The target is an RNA pseudouridylate synthase from Eubacteriales, possibly a single domain of it.

Target sequence: MDIEILYEDKYLIACIKPSGVISEDGGLPDMLSKQLNVKRIFCVHRLDKDVGGVMIYAKDGKTAALLSEAISAHRAKKEYLLICQGAPQENAGTLFDLLYHDKQKNKTYVVKKERKGVKDAALDYEVLAKNAESSVSLVKAALKNGRSHQIRVQFASRKMPLAGDGKYGSGIKQPKIALWSYRYAFLHPVTGEEISITKTPPMENLWVAFEEEIGRLTM

Starting binder: QDDDDDDDEDDDERKKRLARILLELAEEPETIKEFKELYKLLMKIFKSYPKDENFKKIIEERAKRYKSPKDEDEIEELKAETKEMIEEAFN

In silico complex, binder last:
Amino acid sequence: MDIEILYEDKYLIACIKPSGVISEDGGLPDMLSKQLNVKRIFCVHRLDKDVGGVMIYAKDGKTAALLSEAISAHRAKKEYLLICQGAPQENAGTLFDLLYHDKQKNKTYVVKKERKGVKDAALDYEVLAKNAESSVSLVKAALKNGRSHQIRVQFASRKMPLAGDGKYGSGIKQPKIALWSYRYAFLHPVTGEEISITKTPPMENLWVAFEEEIGRLTM
Amino acid sequence: QDDDDDDDEDDDERKKRLARILLELAEEPETIKEFKELYKLLMKIFKSYPKDENFKKIIEERAKRYKSPKDEDEIEELKAETKEMIEEAFN
């Protein structure tokens, strides 16, 4: 399988991670190292195994450290597209929750009380379109912090599970979760230039119901 | 298998990733020039992260040694101190 490369220079790579591929060692980094004949690929962030889309890697340790720091400080901008069942009550807003991730079950829960292992979670969202026939909405989301399964659980806890997300109670069955890493924007750690990498999801499954709306995002 | 479904990262895991990268980089310098480059990178990262005032004071007190190591024996000592500082910063 050849990985689609969206951007490459001496210091970093932007590519499309396929759904079902692990973003760390044993997965995409090994595939990229082989495909590009690069000695080492450094992880600077992660995506859920089942989430596809824009993914960034570094080609050396110094670049990896600078990118990792920028991401940890939330100076990189990351946006997702998703299709949820139903619709948010407001067309734009912020979801705030306390989350607990159970590593044994690999599942995250919204909880009411702070305790050991519980963390704040917030995301901003904007409804891009609604489809009344299928009772689904196309939503763009930006994380304020990064918690395991954050988008999946914050939407599911509001009775808006993502299409294809059986773990969080979706009634819509499809092979791939309707969650896509759409945009990653950051300052190039060496040149200082603004880099913004975008890629729309493939027109398959429920994404096709929003083909026109997604098409408008490409300009 | 269910255990292979998802590998996720949160903000704490991102900080641990950065710490591991910096610990690897701290082993690399073999010359005074290379150590000075590591120092510049660490000061850039630590200036925005973490924000412990006592830790900033410790970094400033060590700045003269980090800028001007005398010989290769001092580089090995500074590597050990740098690794300890990284571990403290990200605890």
């Amino acid at each position: 399988m050849d990985i689609e490369i969206l951007y490459e220079d001496k210091y970093l790579i932007a590519c499309i991670k396929p759904s079902g591929v692990i973003s760390e060692d044993g997965g995409l980094p090994d595939m990229l190292s082989k495909q590009l004949n690069v000695k080492r690929i450094f992880c600077v962030h992660r995506l859920d195994k089942d989430v596809g889309g824009v993914m960034i890697y570094a080609k050396d340790g110094k670049t990896a450290a600078l990118l990792s720091e920028a991401i940890s400080a939330h100076r990189a901008k990351k946006e997702y597209l998703l299709i949820c069942q139903g619709a948010p009550q407001e067309n734009a807003g912020t979801l705030f929750d306390l989350l607990y991730h159970d590593k044994q079950k690999n599942k995250t829960y919204v909880v009411k009380k702070e305790r050991k292992g519980v963390k704040d979670a917030a995301l901003d969202y904007e409804v891009l379109a609604k489809n009344a026939e299928s009772s689904v909405s196309l939503v763009k989301a930006a994380l304020k912090n990064g918690r395991s399964h954050q988008i999946r659980v914050q939407f599911a806890s509001r009775k808006m599970p993502l299409a294809g997300d059986g773990k969080y109670g979706s009634g819509i069955k499809q092979p791939k979760i309707a969650l896509w890493s759409y945009r990653y924007a950051f300052l190039h750690p060496v040149t200082g230039e603004e880099i913004s990498i975008t890629k729309t999801p493939p027109m398959e499954n429920l994404w096709v119901a929003f083909e026109e709306e997604i098409g408008r995002l490409t300009m | 298998q269910d255990d292979d479904d998802d590998d996720d990262e949160d903000d704490d895991e991102r900080k641990k990733r950065l710490a591991r990268i910096l610990l690897e980089l701290a082993e690399e310098p073999e010359t005074i020039k290379e150590f000075k480059e590591l120092y510049k990178l660490l000061m850039k990262i630590f200036k925005s992260y973490p924000k412990d005032e006592n830790f900033k004071k410790i970094i400033e007190e060590r700045a003269k040694r980090y800028k001007s190591p005398k010989d290769e024996d001092e580089i090995e000592e500074l590597k050990a101190e740098t690794k300890e500082m990284i571990e403290e910063a990200f605890n």

All structures and outcomes here are computed predictions, and none has been measured in an experiment.

## Design 1

The binder changes D to N at position 5 and L to I at position 41. Loop residue D5 grazes target K49, D50, N106 and K167; L41, in helix 2, rests on target K62 and L66. Is this variant predicted to bind more strongly?

Prediction: No, it appears comparable, so the starting binder remains the working design. N5 finds no steady partner. I41 keeps only L66, which suggests that a similar hydrophobic side chain suffices.

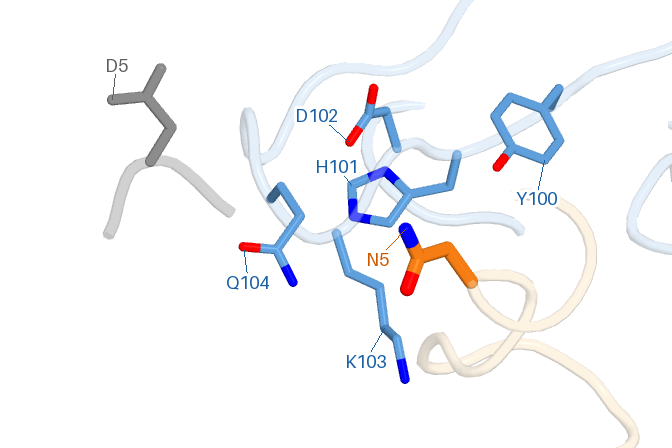
D to N at position 5 near target Y100 to Q104, with the old side chain gray, the new one orange and target residues blue. Only one of the repeated predictions is pictured each time, with dashes for its possible hydrogen bonds; the description keeps to bonds found in a majority of the models.

## Design 2

The mutations are E to Q at position 9, L to M at 25 and I to A at 45. Loop residue E9 lies against target H45 and R46, L25 (helix 1) against G61 and K62, and I45 (helix 2) against A65 and E69. Does the modelled hold on the target change?

Prediction: Yes, it loosens, and the mutations are dropped. The binder shifts: Q9 keeps only R46, M25 keeps both partners, and A45 hardly reaches E69. Lost hydrophobic bulk at 45 may contribute.

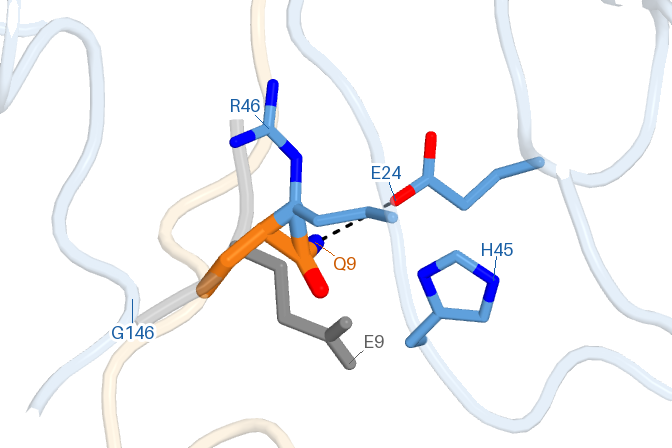
E to Q at position 9, with target E24, H45, R46 and G146.

## Design 3

This design changes D to L at position 12, L to E at 18 and L to I at 41. In helix 1, D12 brushes target K119 and L18 sits on A65 and E69; L41 meets K62 and L66. Does this strengthen or weaken the modelled complex?

Prediction: It weakens it greatly, and the working design stands. No reliable binding arrangement emerges. Since I41 is tolerated in design 1, suspicion falls on the other two, especially a negative charge placed beside target E69.

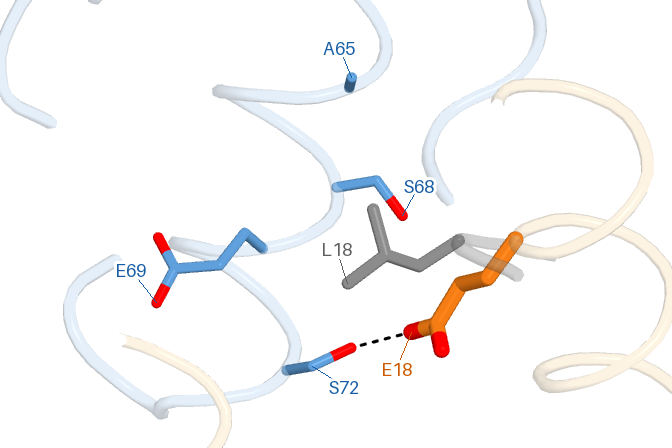
L to E at position 18, with target A65, S68, E69 and S72.

## Design 4

The binder changes D to Y at position 4 and L to W at 25. Loop residue D4 skims target K49, while L25 covers G61 and K62. Is the target expected to be bound less tightly?

Prediction: Yes, less tightly, so neither mutation stays. Y4's backbone hydrogen-bonds to target N106 and W25 keeps its partners, but binder L18 loses A65 and binder K44 loses L66. The large ring may disturb how the helices sit.

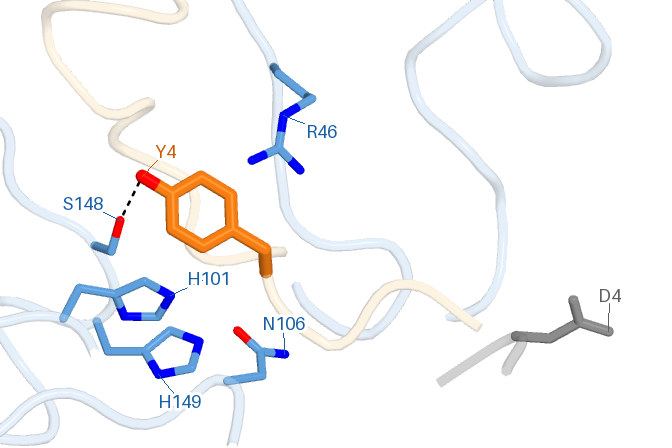
D to Y at position 4, with target R46, H101, N106, S148 and H149.

## Design 5

The mutations are E to D at position 9 and R to Q at 14. E9 lies against target H45 and R46; R14, in helix 1, only grazes I71, S72 and G146. Is stronger binding predicted?

Prediction: Yes, it appears stronger, and this becomes the working design. D9 just brushes target G146 and R147. Q14 nestles against I71 and S72 and hydrogen-bonds to the backbone of V44 and S68. A shorter, neutral amide plausibly fits this site better, though neither mutation is tried alone.

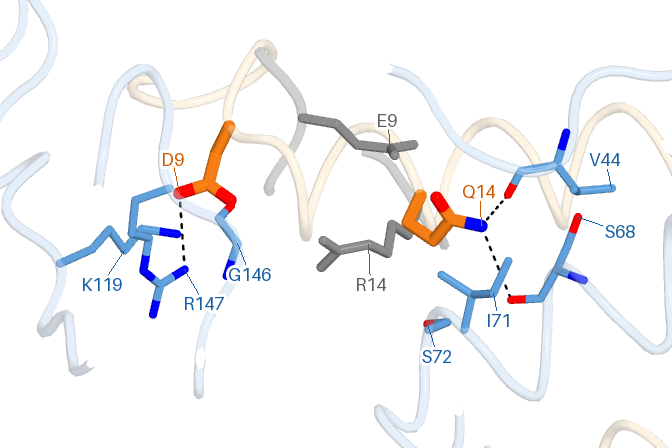
E to D at position 9 and R to Q at 14, with target V44, S68, I71, S72, G146 and R147.

## Design 6

The binder changes D to S at positions 5 and 11, and L to M at 18. D5 has no steady partner. D11, in helix 1, forms a salt bridge with target R147 and a backbone hydrogen bond with G146. L18 now contacts A65, S68 and E69. Does the predicted grip change?

Prediction: Yes, it slackens, and the mutations are discarded. S5 stays free, S11 scarcely reaches R147, and M18 loses A65. Either the missing charge pair or the poorer packing could be responsible.

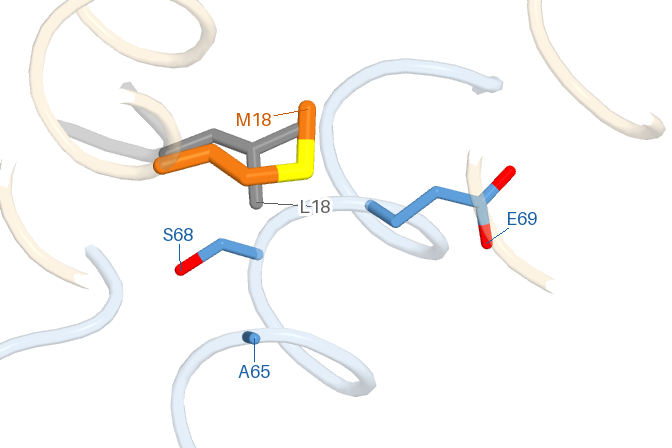
L to M at position 18, with target A65, S68 and E69.

## Design 7

The mutations are D to G at position 8 and N to R at 54. Loop residue D8 skims target S148; N54, in helix 3, makes no lasting target contact. Is the modelled complex strengthened or weakened?

Prediction: Neither, so design 5 stays. G8 hydrogen-bonds to S148 through its backbone, and R54 finds no partner. Both original side chains seem dispensable.

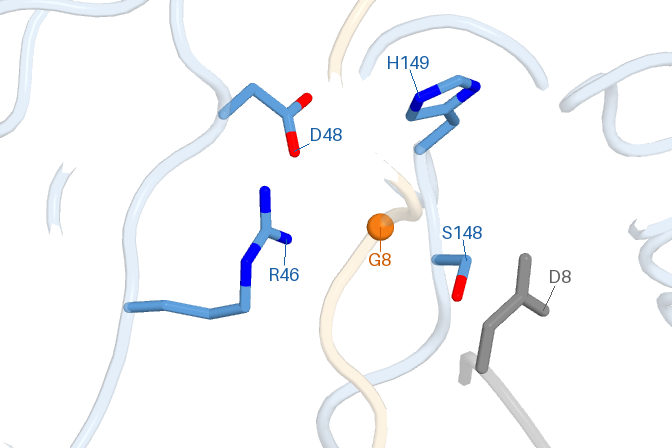
D to G at position 8, with target R46, D48, S148 and H149.

## Design 8

This design changes L to K at position 18 and I to V at 45. L18 rests on target A65, S68 and E69, and I45 on A65, L66 and E69. Is looser binding expected?

Prediction: Yes, it is looser, and both mutations are dropped. K18 gains a salt bridge with E69 but loses A65, while the smaller V45 keeps only A65. The new charge pair apparently cannot repay the lost packing.

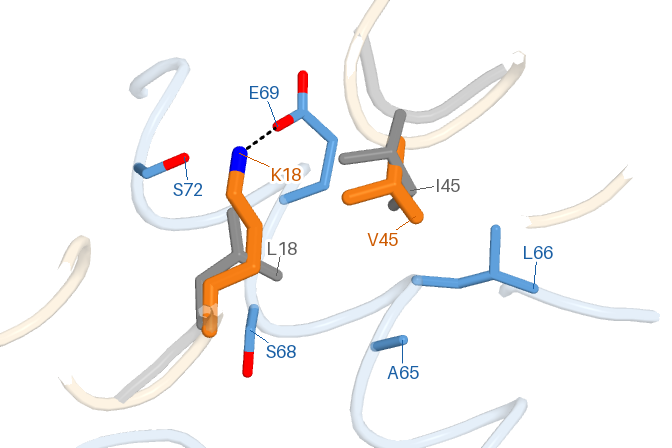
L to K at position 18 and I to V at 45, with target A65, L66, S68 and E69.

## Design 9

The mutations are L to F at position 18, L to M at 25 and K to Y at 44. L18 contacts target A65, S68 and E69, L25 touches G61, and K44 (helix 2) leans on L66. Is this variant predicted to bind more strongly?

Prediction: No, it appears weaker, and design 5 stays. M25 adds target K62 and Y44 keeps L66, but F18 loses A65. Hydrophobicity alone may not be enough at 18.

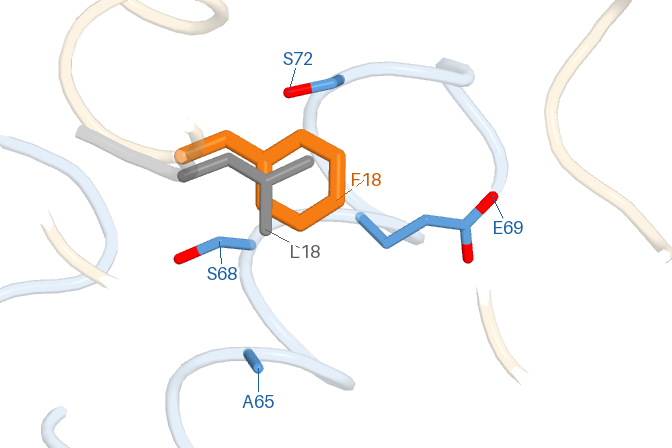
L to F at position 18, with target A65, S68, E69 and S72.

## Design 10

The binder changes D to G at position 6 and L to V at 25. Loop residue D6 has no steady partner, and L25 touches target G61. Does the modelled hold differ?

Prediction: Not really, so the working design is unchanged. G6 brushes target R46, and V25 still reaches G61, suggesting that a smaller hydrophobic group can serve there.

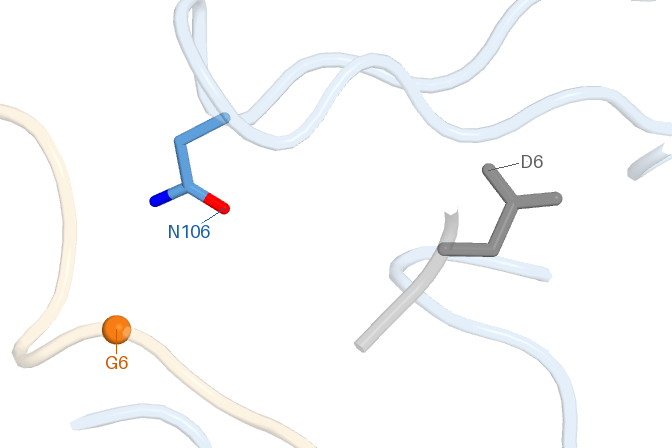
D to G at position 6, with target N106.

## Design 11

The mutations are R to S at position 17 and L to I at 18. R17, in helix 1, forms a salt bridge with target E24 and lies along V44 and H45. L18 contacts A65, S68 and E69. Do they strengthen or weaken the predicted complex?

Prediction: They weaken it and are not kept. S17 only grazes target C43 and S68, and I18 retains just S68. Serine lacks arginine's reach and charge, but either mutation could explain the decline.

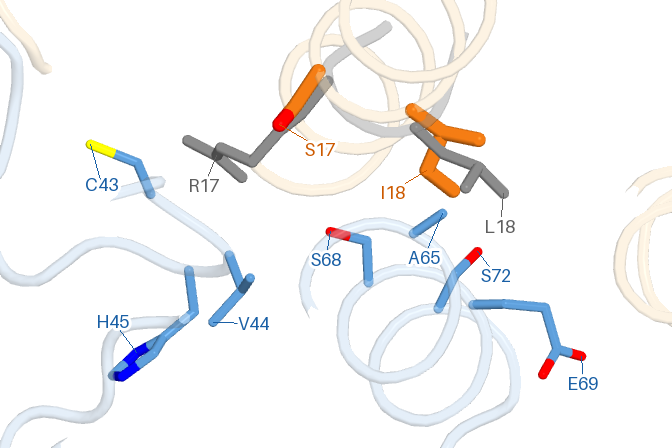
R to S at position 17 and L to I at 18, with target C43, V44, H45, A65, S68 and E69.

## Design 12

This design changes L to I at position 41 and Y to R at 49. L41 meets target K62 and L66, while loop residue Y49 skims S72. Is the target expected to be held less tightly?

Prediction: No, about equally tightly, and design 5 stays. I41 keeps K62, again seeming an adequate substitute. R49 brushes target E69 and S72 without forming a salt bridge.

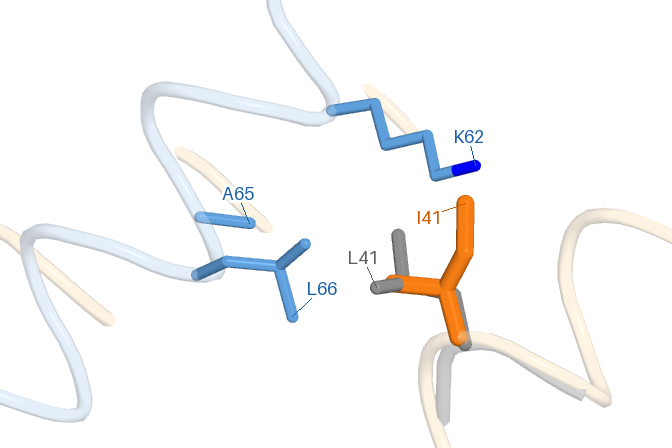
L to I at position 41, with target K62, A65 and L66.

## Design 13

The mutations are D to N at position 11, E to H at 13 and L to T at 25. D11 bonds to target G146 and R147, E13 (helix 1) has no steady partner, and L25 touches G61. Is stronger binding predicted?

Prediction: No, it appears weaker, so all three are dropped. N11 loses its contacts, H13 skims target E24 and R46, and T25 only grazes G61 and K62. Binder D12 also loses a salt bridge with target K119. As in design 6, removing the charge at 11 is a likely contributor.

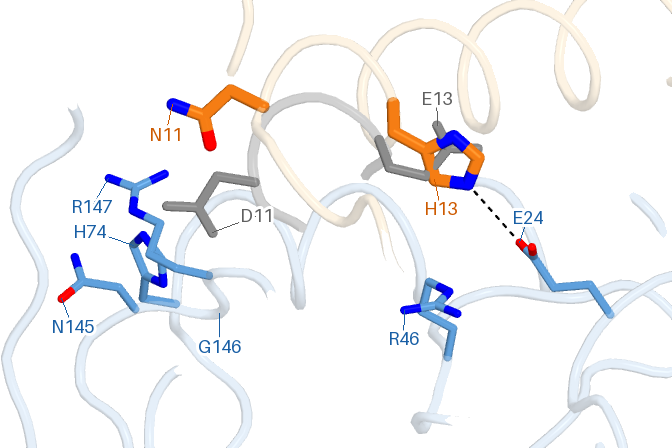
D to N at position 11 and E to H at 13, with target E24, R46, G146 and R147.

## Design 14

The binder changes D to G at positions 6 and 8, and A to L at 89. D8 skims target S148; D6 and A89 (helix 4) have no steady partners. Does the modelled grip change?

Prediction: Yes, it improves, and all three mutations join the working design. G6 brushes target D48 and H149, G8 brushes R46, and L89 makes no lasting contact. Elsewhere, the backbones of binder S48 and Y49 gain hydrogen bonds to target R75 and E69, respectively. Each glycine appeared earlier in a design with no gain, and the mutated residues' own contacts do not explain this one.

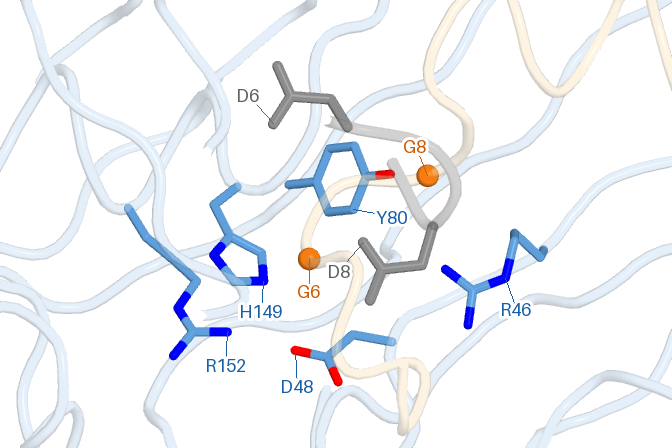
D to G at positions 6 and 8, with target R46, D48, H149 and R152.

## Design 15

The mutations are K to E at position 16, in helix 1, and L to E at 78 and T to A at 82, in helix 4. None of these residues steadily touches the target. Is the modelled complex strengthened or weakened?

Prediction: It is greatly weakened, and design 14 stays. The new residues have no steady target contacts either, yet binder S48 and Y49 lose their backbone hydrogen bonds and binder P50 leaves target A73. The effect is presumably indirect; a charge replacing L78 might unsettle the binder's fold.

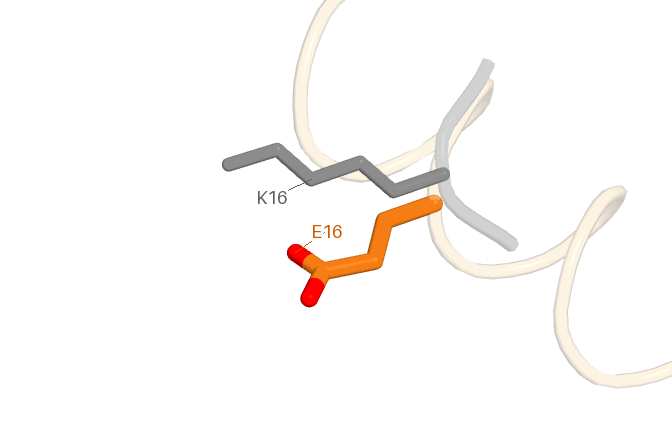
K to E at position 16, with no target residue close enough to be drawn.

## What the predictions favor

Design 14 is the best overall, with a confidently modelled interface and far better predicted binding than the start. It carries G6, G8, D9, Q14 and L89.

Final binder: QDDDDGDGDDDDEQKKRLARILLELAEEPETIKEFKELYKLLMKIFKSYPKDENFKKIIEERAKRYKSPKDEDEIEELKAETKEMIEELFN

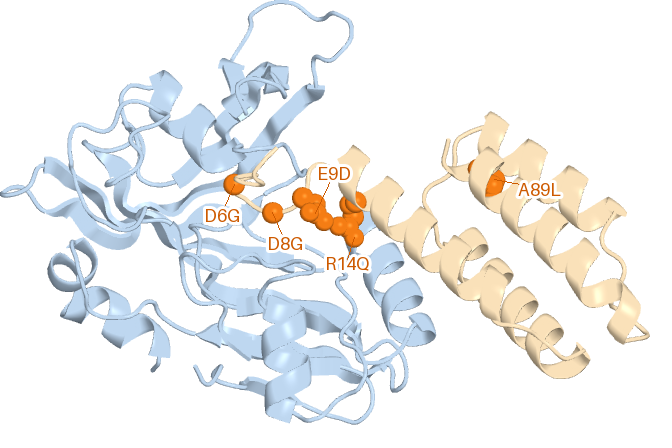
The final complex, with the target pale blue, the binder pale orange and side chains that differ from the start as orange spheres.

The predictions favor hydrophobic binder residues at 18, 21, 25, 41 and 45, covering the target helix from G61 to E69. Leucine is preferred at 18 and isoleucine at 45: every design replacing either fares worse, though always alongside other mutations. Valine is tolerated at 25 and isoleucine at 41.

Around this patch, the modelled interface favors a neutral amide at binder position 14, bonding to the backbone of target V44, and complementary charges: binder D11 with target R147, binder D12 with target K119, binder R17 with target E24, and binder E24 with target R40. Binder residues 48 to 50 add contacts with target E69, A73 and R75, while the acidic side chains at binder positions 6 and 8 appear unnecessary.

The predictions argue against charge at 18, aromatic bulk at 18 or 25, smaller residues at 45, and neutralizing 11 or 17. They also caution against assuming that residues away from the target can be changed freely.